The target was a TfoX N-terminal domain-containing protein from Actinomycetes.

Target sequence: MAYDRQLAERLREALDGQTHVREVSMFGGLSFMVNERLTVGANTNGDLLVRVDPSRVDALLGVNGAEWAEMSGRRMSKGWLVVSRSDVEPKAALRFWVDLALEHNAQDAGGKTADKPAEKTAGRARKKLT

Starting nanobody sequence: EVQLVESGGGLVQPGGSLRLSCAASGVTKTYRFAGWFRQAPGKGREFVATHTPFGPPPRTNYADSVKGRFTISRDNAGNSVYLQMNSLRAEDTAVYYCLFFGTPSASPRVSDAYWGQGTQVTVSS

Every structure and binding outcome here was computed, and none was measured.

The first candidate carried R59L in CDR2. The binder's Arg59 had formed a salt bridge with target Asp99 and lain against target Arg95, despite their shared charge. With R59L, predicted binding weakened sharply, and the starting design remained the current lead. No reliable pose emerged. Leucine cannot pair with a carboxylate, so the salt bridge probably mattered more than any relief from repulsion.

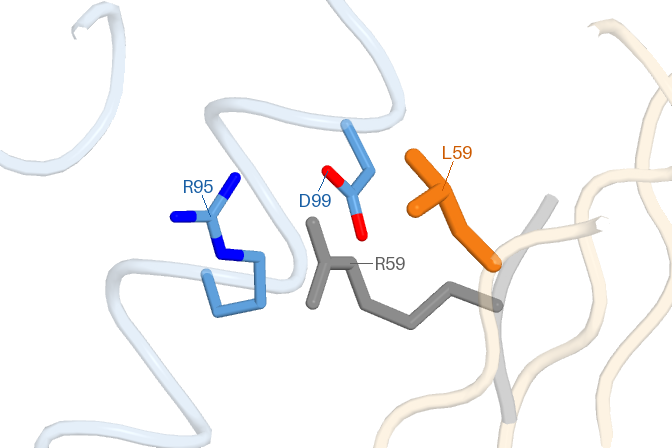
R59L beside target Arg95 and Asp99, with the old side chain gray, the new one orange and target residues blue. In every panel, a dashed line is a polar contact in that particular model; a bond that most other predictions lack is treated as absent in the text.

The change V110G removed a CDR3 side chain that had made no lasting contact with the target. Owing to V110G, the modelled complex strengthened, and this candidate became the current lead. Gly110 made no lasting contact either. Elsewhere, binder Thr52 settled against target Asp99, while binder Arg32 and Phe33 lost some packing. Glycine may have let the loop bend more comfortably, but the contacts did not explain the gain.

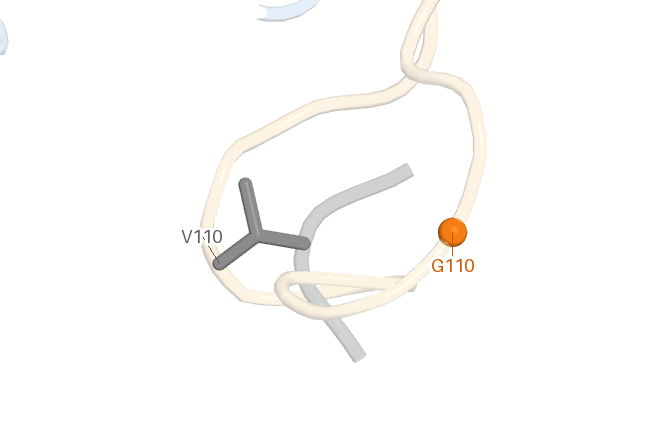
V110G, with the old binder laid onto the new pose and no target residue near enough to draw.

Next came F101L in CDR3, where the binder's Phe101 had rested on target Arg56 and Leu100. As long as F101L was included, the binder was expected to underperform the current lead. Leu101 kept target Arg56 but lost Leu100, the pose shifted, and the backbone hydrogen bond between binder Arg45 and target Asn64 disappeared. A broad aromatic ring can lie against both an arginine and a leucine, and the smaller side chain apparently could not span them.

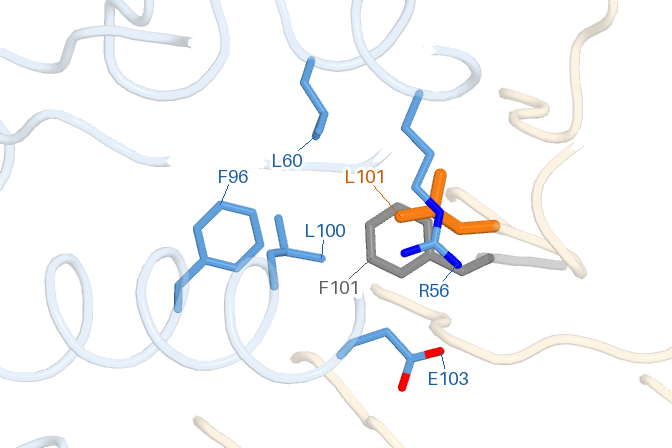
F101L among target Arg56, Leu60, Phe96, Leu100 and Glu103.

Another candidate combined R32Y in CDR1 with F101L and D112L in CDR3. Binder Arg32 had made a salt bridge with target Glu103, Phe101 had covered target Arg56 and Leu100, and Asp112 had hydrogen-bonded to target Ser55. This variant was predicted to bind far worse than the current lead. It could not be placed with confidence. Removing two polar interactions along with the ring was a plausible cause, though their shares could not be separated.

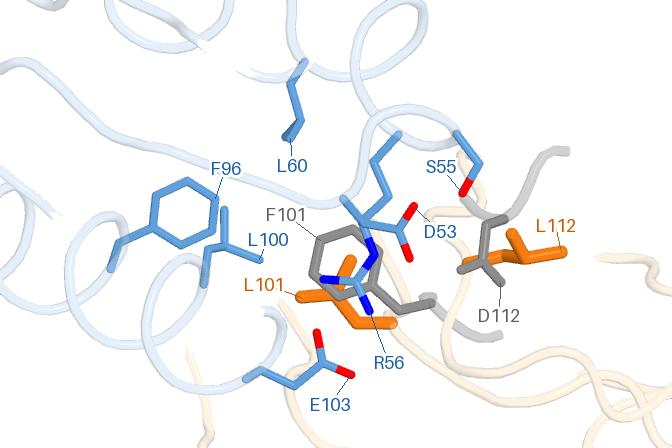
F101L and D112L near target Asp53, Ser55, Arg56 and Leu100.

R32V, F101L and P104T were then tried together. Besides the binder's salt bridge to target Glu103 and its CDR3 ring, these altered its Pro104, which had only grazed target Gln107. The computed effect on target engagement was a large reduction relative to the current lead. No dependable pose was found. Valine could not replace the arginine's charge, which may have compounded the cost of F101L.

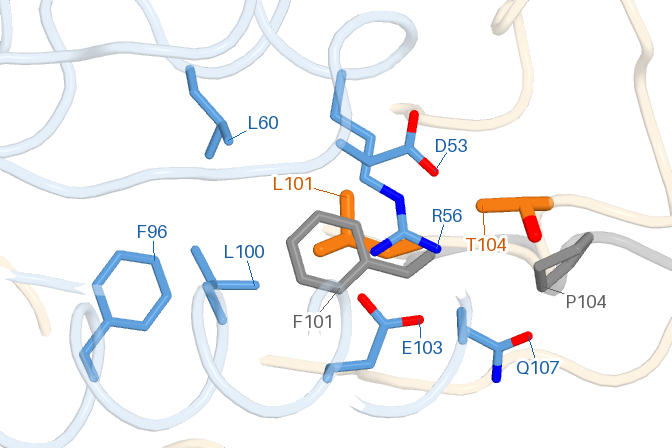
F101L and P104T near target Arg56, Leu100, Glu103 and Gln107.

A related candidate joined R32Y and F101L to G102T. In CDR3, Gly102 had lightly brushed target Arg56, while binder Arg32 and Phe101 had held target Glu103 and Leu100, respectively. With these changes, predicted binding fell far below that of the current lead. There was no trustworthy pose to inspect, so the threonine's role could not be distinguished from the loss of the charge and the ring.

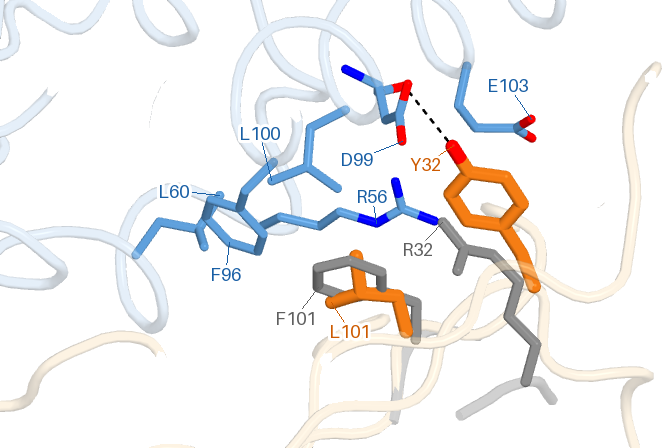
R32Y and F101L near target Arg56, Asp99, Leu100 and Glu103.

D112T was tested alone. The binder's Asp112 had nestled against target Ser55 and hydrogen-bonded to it, close to the like charge of target Asp53. Owing to D112T, the modelled complex weakened, and the change was dropped. Thr112 scarcely reached target Ser55, although binder Asn61 gained a hydrogen bond to the backbone of target Ala92. Removing the repulsion apparently did not repay the lost fit against the serine.

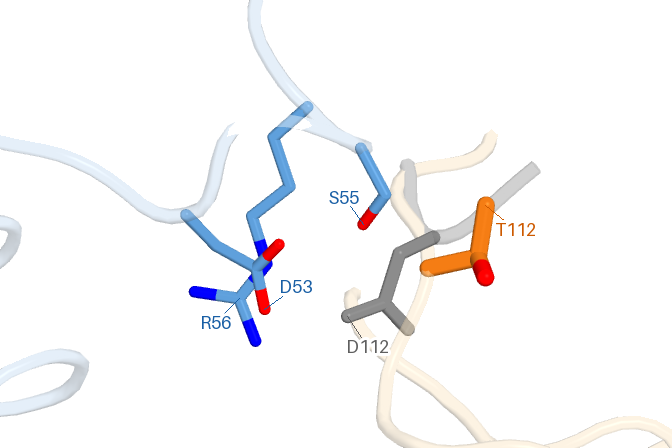
D112T beside target Asp53, Ser55 and Arg56.

D112E kept the charge of the same CDR3 aspartate, the partner of target Ser55, and lengthened it by one carbon. As long as D112E was present, the binder was expected to trail the current lead badly. Glu112 hardly met target Ser55, and new contacts elsewhere, including a hydrogen bond from binder Ser111 to target Arg56, did not compensate. Taken with the threonine result, this suggested that aspartate's particular geometry mattered and charge alone was insufficient.

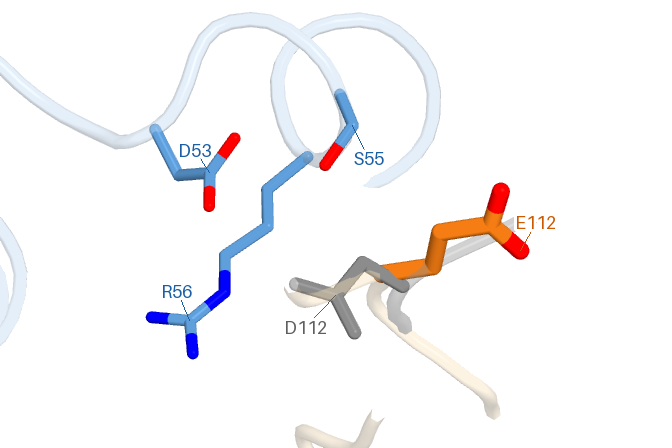
D112E beside target Asp53, Ser55 and Arg56.

F101L and G102S altered CDR3 neighbours, the ring that had lain on target Arg56 and Leu100 and the glycine that had skimmed that arginine. This variant was predicted to bind much worse than the current lead. Binder Ser102 made a backbone hydrogen bond with target Arg56, but Leu101 missed target Leu100, and binder Arg45 again lost its bond to target Asn64. The added polar contact seemed unable to replace the aromatic packing.

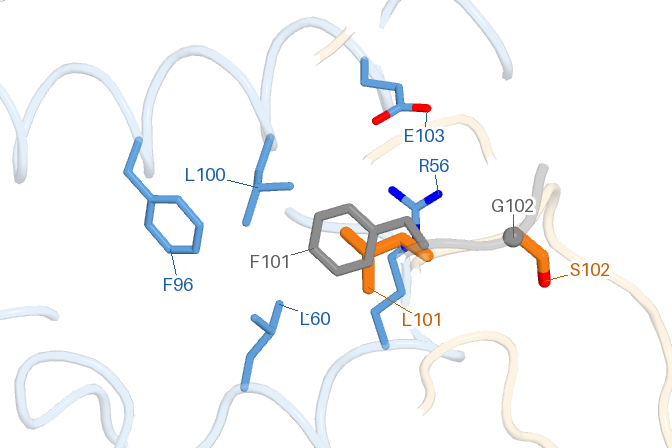
F101L and G102S near target Arg56, Leu60 and Leu100.

The next candidate carried F54I in CDR2 with P104S and S105R in CDR3. Binder Phe54 had leaned on target Glu103, Pro104 had grazed target Gln107, and Ser105 had lacked a regular partner. The computed effect on target engagement was an improvement, and all three changes joined V110G in the current lead. None of the new side chains held a steady contact. The pose shifted, bringing binder Phe33 onto target Phe96 and Leu100 and binder Arg32 onto target Gln107, while binder Asp112 lost both its hydrogen bond to target Ser55 and its closeness to target Asp53. Better CDR1 packing may have driven the gain, but no single change could be credited.

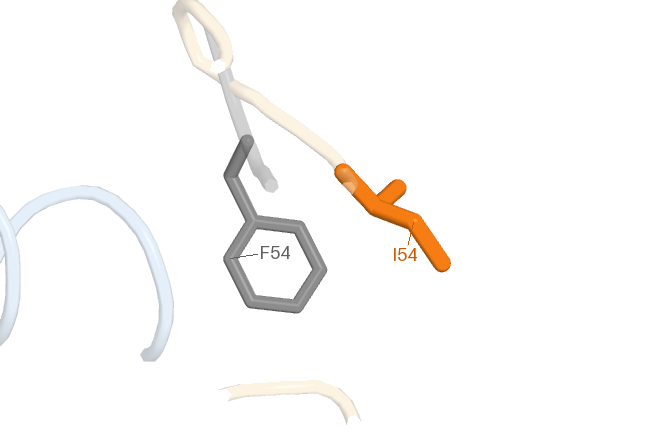
F54I, with the old binder laid onto the new pose and no target residue near enough to draw.

F101L was then tried alone in this new setting, where the binder's ring still lay across target Arg56 and Leu100. With F101L, predicted binding weakened greatly. No convincing pose remained, suggesting that the shifted interface still depended on the ring.

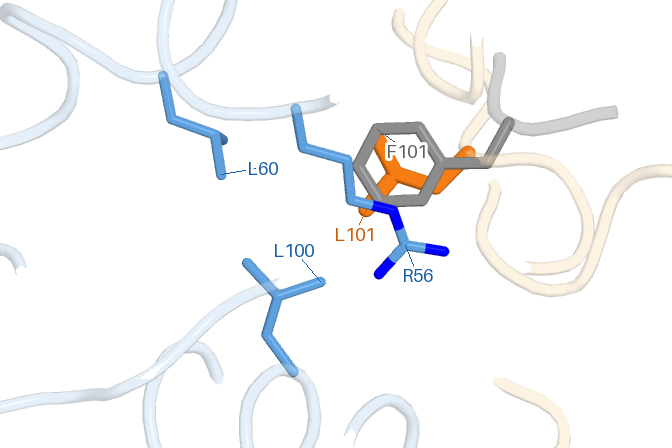
F101L beside target Arg56, Leu60 and Leu100.

F33M, R59N and F101K changed one residue in each CDR. Binder Phe33 had covered target Phe96 and Leu100, Arg59 had paired with target Asp99, and Phe101 had spanned target Arg56 and Leu100. Owing to this combination, the modelled complex became far weaker than that of the current lead. Its arrangement was uncertain. Two rings and a salt bridge were gone, and the lysine may also have repelled target Arg56.

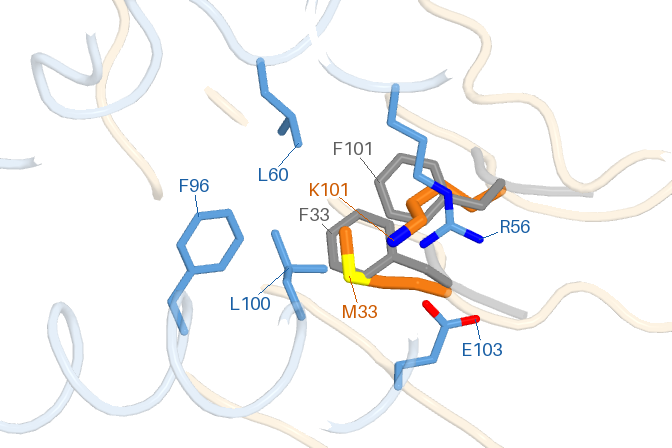
F101K and F33M laid onto the earlier design's pose, near target Arg56, Phe96 and Leu100.

P53I in CDR2 came with F101L and S111G in CDR3. Binder Pro53 had made no regular contact, Phe101 had held its usual partners, and Ser111 had formed backbone hydrogen bonds with target Ser55 and Arg56. As long as these changes were included, the binder was expected to fall far short of the current lead. Ile53 found no partner, Leu101 kept only target Arg56, and Gly111 just brushed target Ser55. Binder Ile54 gained packing, while binder Pro56 left target Ala106. F101L alone had already been very costly here and could have accounted for the decline.

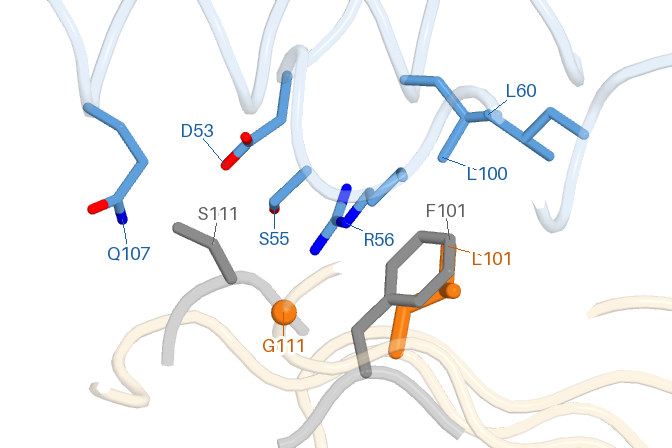
F101L and S111G near target Ser55, Arg56, Leu60 and Leu100.

F101R and S111F replaced two binder residues that had both engaged target Arg56, one through packing and the other through a backbone hydrogen bond. This variant was predicted to bind far worse than the current lead. It yielded no reliable pose. A positive side chain probably suited the space between target Arg56 and Leu100 poorly, though the added bulk at binder position 111 may have contributed.

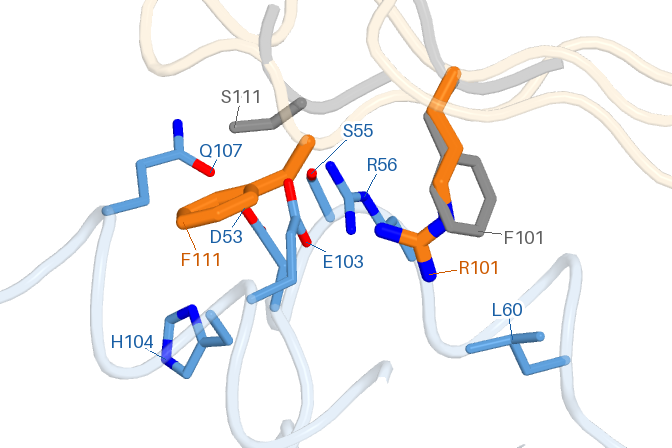
F101R and S111F laid onto the earlier design's pose, near target Ser55, Arg56 and Leu60.

F101K was also paired with R109E in CDR3. Binder Arg109 had made only glancing contact with target Gln107, whereas Phe101 had sat against target Arg56 and Leu100. The computed effect on target engagement was a steep drop from the current lead. The binder could not be confidently positioned. Losing the ring was the likeliest cause, but the charge reversal was not tested separately.

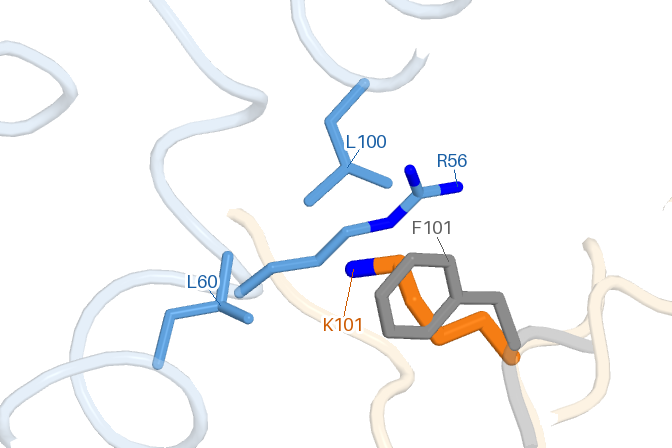
F101K laid onto the earlier design's pose, beside target Arg56, Leu60 and Leu100.

S111K and A113G flanked the binder's Asp112. Ser111 had made backbone hydrogen bonds with target Ser55 and Arg56, and Ala113 had lightly touched target Arg56 and Ala59. With this pair, predicted binding improved, and both changes entered the current lead. Lys111 only grazed target Ser55, as Gly113 did target Ala59. However, binder Asp112 gained a backbone-to-backbone hydrogen bond with target Ser55, and binder Phe101 extended its packing to target Ala59 and Leu60. The pair may have reshaped the loop so that existing residues sat more snugly.

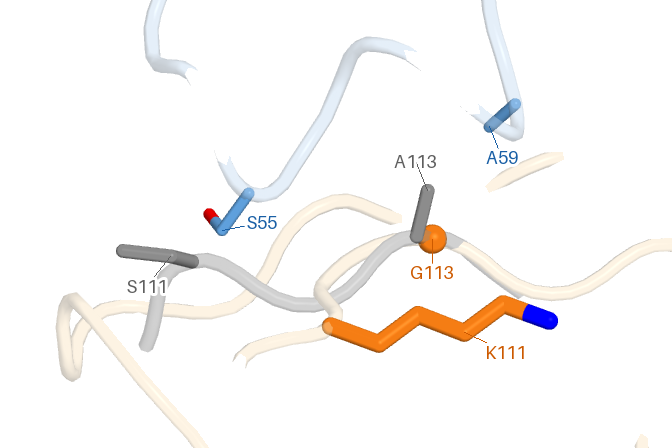
S111K and A113G near target Ser55 and Ala59, with the old binder laid onto the new pose.

F33Y in CDR1 was combined with P57L in CDR2. Binder Phe33 had rested on target Phe96 and Leu100, while Pro57 had scarcely reached target Gln18. Owing to these changes, the modelled complex weakened greatly, and neither was kept. Tyr33 contacted target Leu100 and Glu103 but left Phe96. Leu57 had no steady partner, and its neighbour Pro56 lost target Leu102, Glu103 and Ala106. The hydroxyl may have drawn the ring toward a more polar spot, or losing a proline may have loosened CDR2.

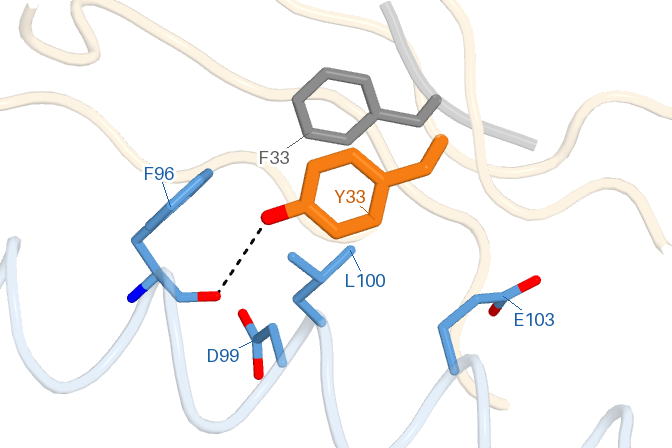
F33Y among target Phe96, Asp99, Leu100 and Glu103.

The best design overall carried F54I, P104S, S105R, V110G, S111K and A113G. It was predicted to bind far better than the start, and its interface was modelled with confidence.

Final sequence: EVQLVESGGGLVQPGGSLRLSCAASGVTKTYRFAGWFRQAPGKGREFVATHTPIGPPPRTNYADSVKGRFTISRDNAGNSVYLQMNSLRAEDTAVYYCLFFGTSRASPRGKDGYWGQGTQVTVSS

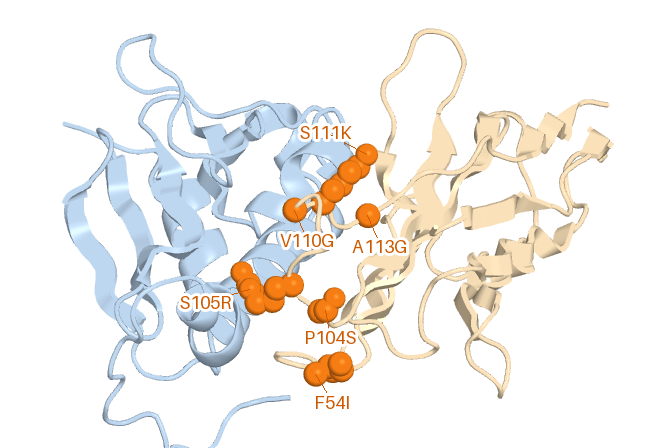
The final complex, with the target pale blue, the binder pale orange and side chains that differ from the start as orange spheres.

The predictions favored a binder that covered the target's hydrophobic surface with aromatic rings. Binder Phe101 lay across target Arg56, Ala59, Leu60 and Leu100, and binder Phe33 covered target Phe96 and Leu100. The framework's Phe37, Phe47 and Trp115 extended that cover around target Val63 and Phe96, although they were never varied.

Around this core, the models favored complementary charges: binder Arg59 paired with target Asp99, binder Arg32 lay against target Glu103, and the short binder Asp112 fitted target Ser55 while forming a salt bridge with target Arg56. Binder Pro56 added packing against a target helix, and the framework's Arg45, Asn61 and Asp64 hydrogen-bonded to the target backbone.

The predictions argued against leucine at binder positions 59 and 101 and against threonine or glutamate at 112. Combinations that put a positive charge at 101 or replaced Arg32 or Phe33 also fared poorly. They favored keeping those anchors and varying loop positions with few side-chain contacts, where changes appeared to help the anchors settle.